Client: The target is a bacterial transposase with this sequence: MEREAILAVCNKEAYQSLPPTQIVPLLADDGVYLASESSFYRVLKAADQLHHQGKAQAPKVMSKPAAHCATAANQLWSWDITFLASTVVGLFYRLYLVMDIYSRKIVGWEIHDNESASHAAQLIREACLAEGVGESGLVLHSDNGSPMKGATTLATLQRLGVVPSFSRPSVSNDNPYSESLFGTMKYTPAFPSRPFGSLSEAREWVHGFVHWYNERHRHSAIQFVTPAERHRGDDGAVLAKRKTVYEQANRSTHGAGVELSEIGNRLMKCG

The starting binder is a nanobody: EVQLVESGGGLVQAGGSLRLSCVASGIIPSDGFMAWYRQPPGNERDWVATIFGGITFYADSVKGRFTVSRDNAKNTLYLQMNSLEPEDTATYYCWDFDKMIWGQGTLVTVSS

Where does it sit?

Consultant: It lies against the target's helical stretch from S200 to R216 and the preceding loop from T188, and reaches another loop around E13 to S17. Both CDR and framework residues take part. Numbering runs sequentially along each chain, not by an antibody scheme. The structures and binding effects, however plausible, are computed rather than measured.

Client: What happens in the first round, with F57R+D98S in the binder?

Consultant: F57 in CDR2 rests against target E204, H207 and G208, while D98 in CDR3 forms a salt bridge with target R216. The pair is predicted to diminish binding sharply. No reliable pose emerges. Losing the aromatic packing, the charge pairing or both could be responsible, and the starting design stays.

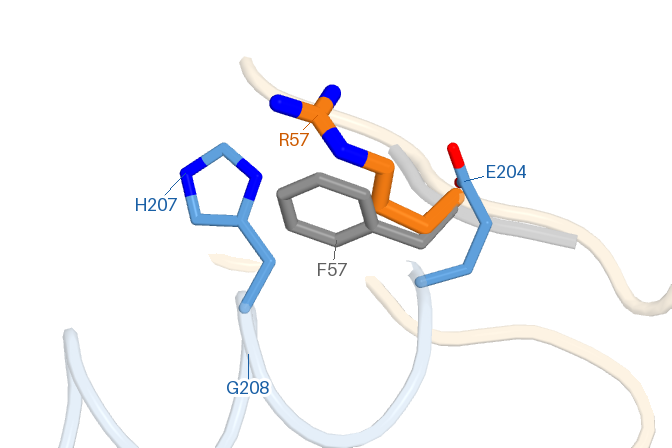
F57R, laid onto the earlier pose near target E204, H207 and G208, with the old side chain gray, the new one orange and target residues blue. The close-ups each come from a single predicted structure, whose polar contacts are dashed; the description keeps to bonds found in a majority of the models.

Client: What about K99T+M100Q in CDR3?

Consultant: The backbone of K99 hydrogen-bonds to target S17, and M100 leans on target P189. Predicted affinity is essentially unchanged. T99 only grazes S17, and Q100 brushes target T188, P189 and W212, which suggests that neither original side chain is essential. The pair is not kept.

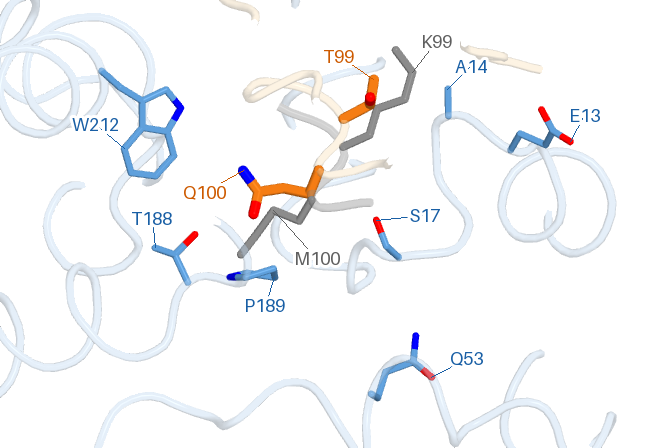
K99T+M100Q, with target residues including S17, T188, P189 and W212.

Client: How does D31Q+F33V in CDR1 fare?

Consultant: D31 makes a backbone hydrogen bond to target R216, and F33 covers G208, H211 and W212 on the target helix. This variant underperforms the start in silico by a wide margin and is dropped. It has no dependable pose, so the contacts cannot show whether one mutation or the combination is at fault.

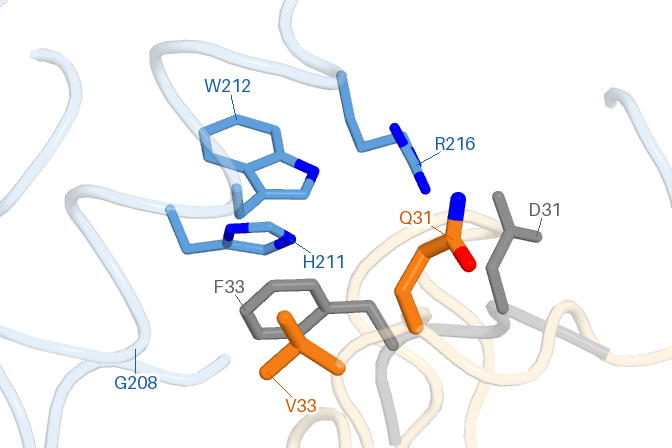
D31Q+F33V, with target G208, H211, W212 and R216.

Client: And F97V+D98P?

Consultant: In CDR3, F97 touches target A190, next to the salt bridge from D98 to target R216. The mutations are predicted to destabilize the complex severely, leaving no trustworthy pose. Proline removes the charge and restricts the backbone, while valine offers less surface for packing. Either might contribute, and the starting design stands.

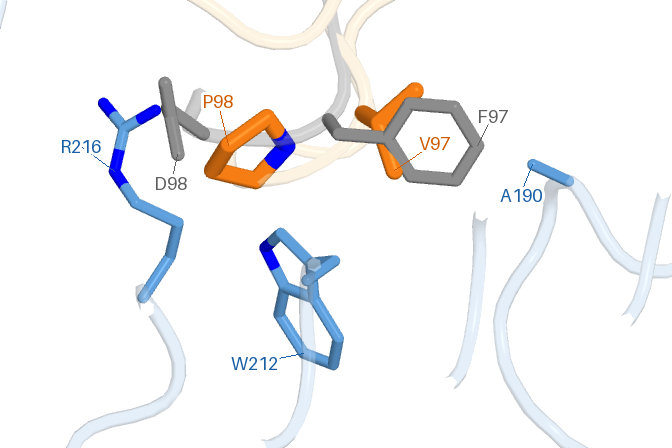
F97V+D98P, laid onto the earlier pose, with target A190, W212 and R216.

Client: What does F97W do by itself?

Consultant: It enlarges the ring that meets target A190. The computed effect is neutral, so it is not adopted. The pose shifts, with W97 lying against target W205, G208 and F209. Binder D98 gains a hydrogen bond to target H211, but those from binder Y37 to target A190 and from binder D31 to target R216 disappear. Gains and losses plausibly cancel.

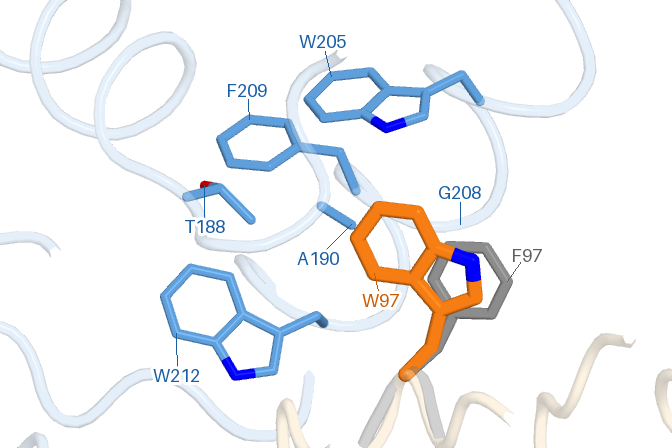
F97W, with the old binder laid onto the new pose, among target T188, A190, W205, G208, F209 and W212.

Client: The next round is D31I+F52M. What comes of it?

Consultant: D31 has its backbone bond to target R216, and F52 in CDR2 sits against target H211. The variant performs on a par with the start in silico and is set aside. I31 makes no lasting contact, whereas M52 spreads across target G208, H211 and W212. Flexible, nonpolar methionine may be an adequate substitute for the ring.

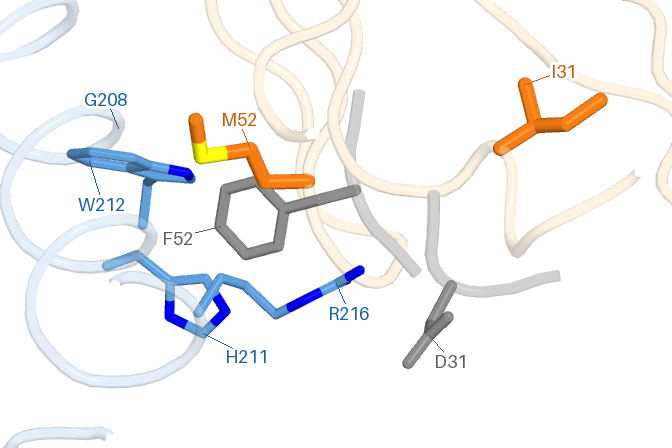
D31I+F52M, with target G208, H211, W212 and R216.

Client: What about G32A+M100Q?

Consultant: G32 in CDR1 just skims target R216, and M100 lies on target P189. This pair is predicted to boost binding and becomes the best design so far. A32 still only skims R216, and Q100 lightly touches target S17, T188, P189 and W212, so the contacts do not explain the gain. Alanine might stiffen CDR1, but neither mutation is tested alone.

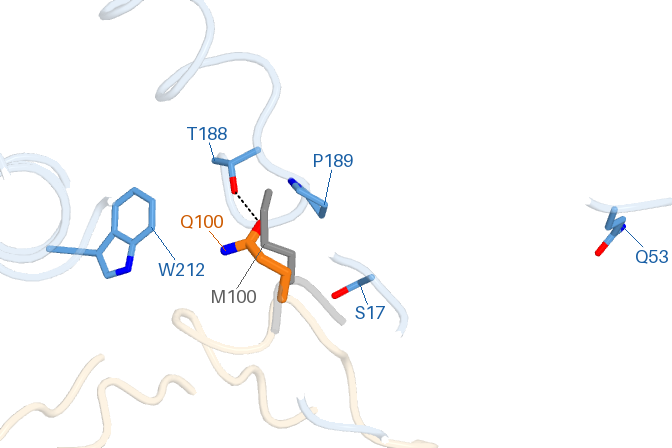
M100Q, with target residues including S17, T188, P189 and W212.

Client: On that design, what does G53D do?

Consultant: G53 in CDR2 has no stable contact with the target. Predicted affinity stays about level, and the mutation is not retained. D53 does not engage the target either, which probably explains the tolerance, although binder N43 now meets target R194.

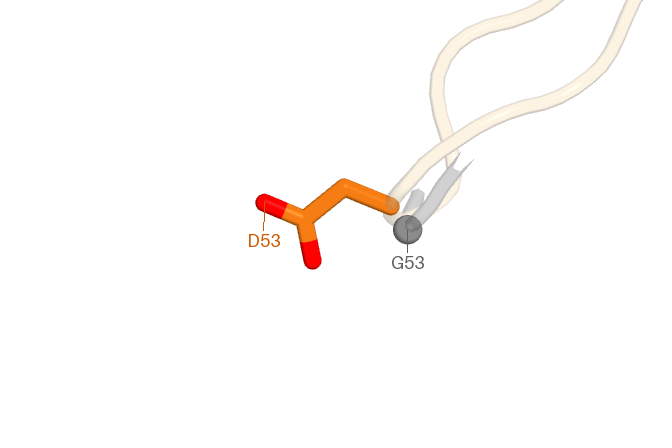
G53D, with no target residue close enough to be drawn.

Client: How about F57A+D98Y?

Consultant: Here F57 contacts target E204 and H207, and D98 both presses against target R216 and pairs with its charge. The change is computed to be highly unfavorable, with no reliable pose, and is discarded. As in the first round, the ring and the acid vanish together, so their contributions cannot be separated.

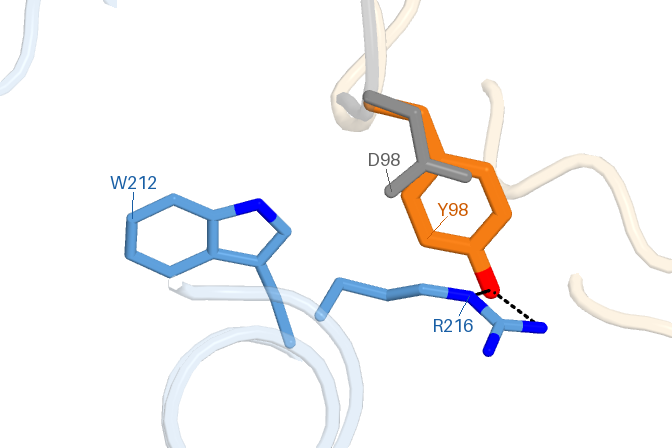
D98Y, with target W212 and R216.

Client: What happens with G53D+F97W?

Consultant: G53 remains out of steady contact, while F97 now touches target A190 and W212. Together the mutations are predicted to stabilize the complex, and they join G32A+M100Q in the best design so far. D53 still finds no partner, but W97 spans T188 and A190 on the target loop and W205, F209 and W212 on the helix. The larger ring plausibly fills this mostly hydrophobic patch more fully. Still, each mutation is neutral alone, F97W on the starting design, so neither can take sole credit.

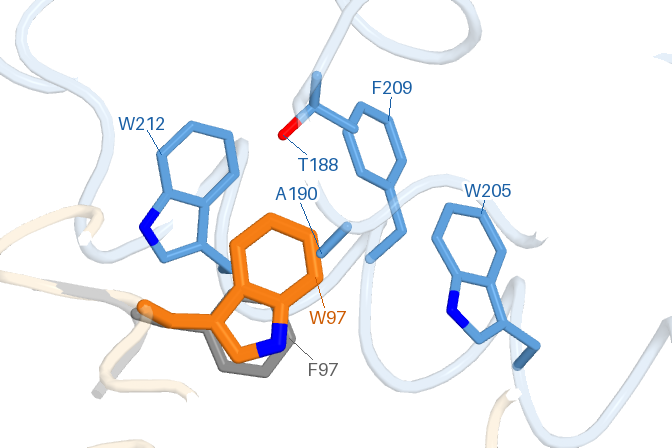
F97W, with target T188, A190, W205, F209 and W212.

Client: And D31Q alone?

Consultant: In this design D31 has both a backbone hydrogen bond and a salt bridge to target R216. The mutation is predicted to leave binding much as it is. Q31 loses the salt bridge but preserves the backbone bond, suggesting that the charge here is dispensable. The design keeps D31.

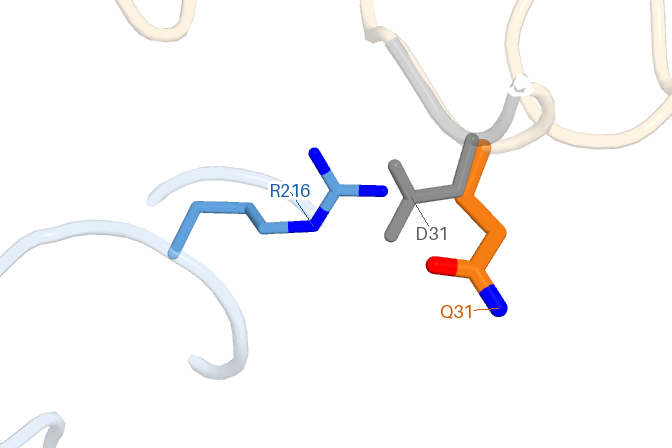
D31Q, with target R216.

Client: What about D98P alone?

Consultant: D98 also forms a salt bridge with target R216. Predicted affinity is far lower, no convincing pose remains, and D98 stays. Serine, tyrosine and proline at this position all accompany large losses, so the salt bridge probably matters. Only proline is tested alone, however, and it may also distort CDR3.

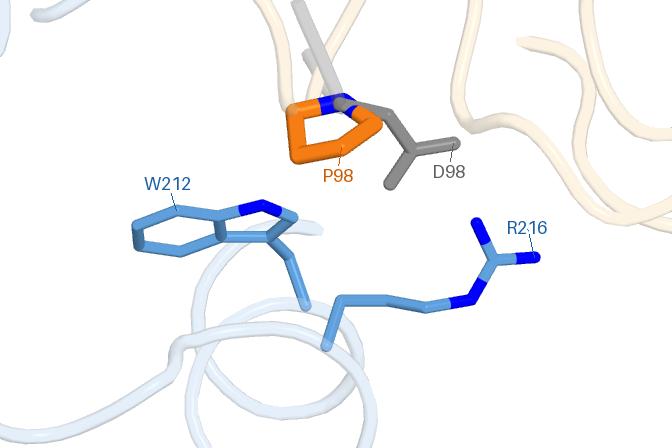
D98P, laid onto the earlier pose, with target W212 and R216.

Client: How does the round with I27V+F57W turn out?

Consultant: The backbone of I27 in CDR1 hydrogen-bonds to target E13, and F57 rests on target E204 and H207. The pair is predicted to diminish binding greatly and is rejected. V27 has no persistent contact. W57 hydrogen-bonds to target H207 and lies along H207, G208 and H211, but leaves E204. The lost E13 bond or the bulkier ring could be the cost; new contacts alone do not guarantee a better design.

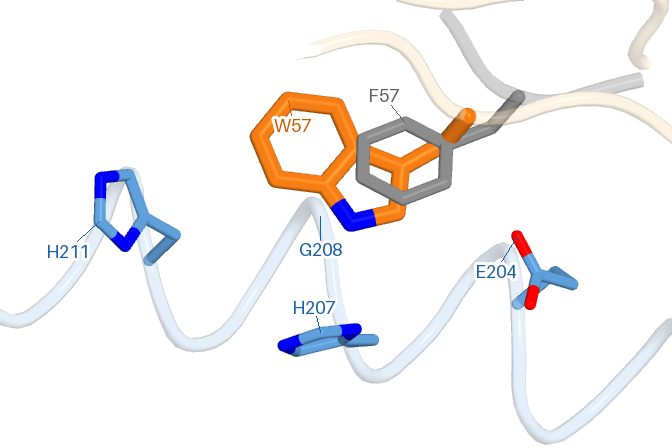
F57W, with target E204, H207, G208 and H211.

Client: What does F33V do by itself?

Consultant: F33 currently touches target G208, H211, W212 and R216. The variant outperforms the best design so far in silico and replaces it. V33 keeps all those partners except R216. Binder P29 now meets R216, binder F52 reaches G208, and the backbone bond of binder D31 moves from R216 to H211, while some peripheral contacts go. The smaller side chain may let the loops settle against the helix. Given the large loss with D31Q+F33V on the starting design, the benefit seems to depend on the surrounding sequence.

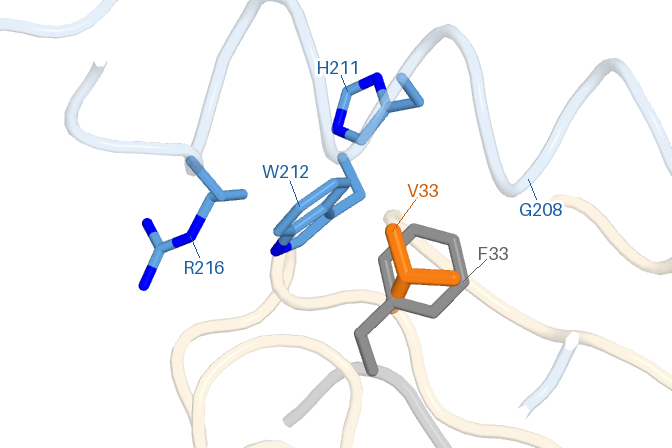
F33V, with target G208, H211, W212 and R216.

Client: Which design is best overall?

Consultant: The one carrying G32A+F33V+G53D+F97W+M100Q. Its predicted affinity is far higher than that of the start, and its interface is modelled with confidence. Its sequence is: EVQLVESGGGLVQAGGSLRLSCVASGIIPSDAVMAWYRQPPGNERDWVATIFDGITFYADSVKGRFTVSRDNAKNTLYLQMNSLEPEDTATYYCWDWDKQIWGQGTLVTVSS

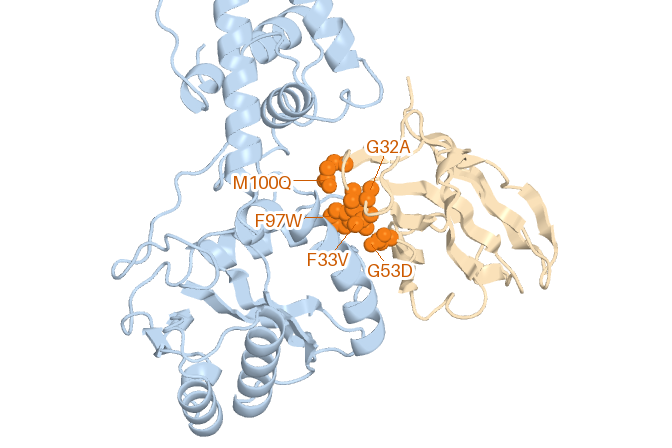
The whole final complex, with the target pale blue, the binder pale orange and side chains that differ from the start as orange spheres.

Client: So what does this target want from a binder?

Consultant: The predictions favor nonpolar packing along the helix, with polar contacts around it. In the binder, that means aspartate at 98 facing target R216, phenylalanine at 57 against target E204 and H207, and, in this sequence context, tryptophan at 97 between loop and helix and compact valine at 33 over target G208, H211 and W212. A32, D53 and Q100 belong to favorable pairs, though their own roles are unresolved.

The framework also carries the modelled interface, although no round tests it: binder Y37 hydrogen-bonds to target A190 and W205, binder D46 pairs with target R194, and binder W47 lies on target E204 and W205.

Binder positions 31, 52 and 99 appear tolerant in some settings. The predictions argue against replacing D98, particularly with proline, and more tentatively against changing F57, which is only ever mutated alongside another residue. They also favor judging mutations in combination, because the same side chain can fare differently as its neighbors change.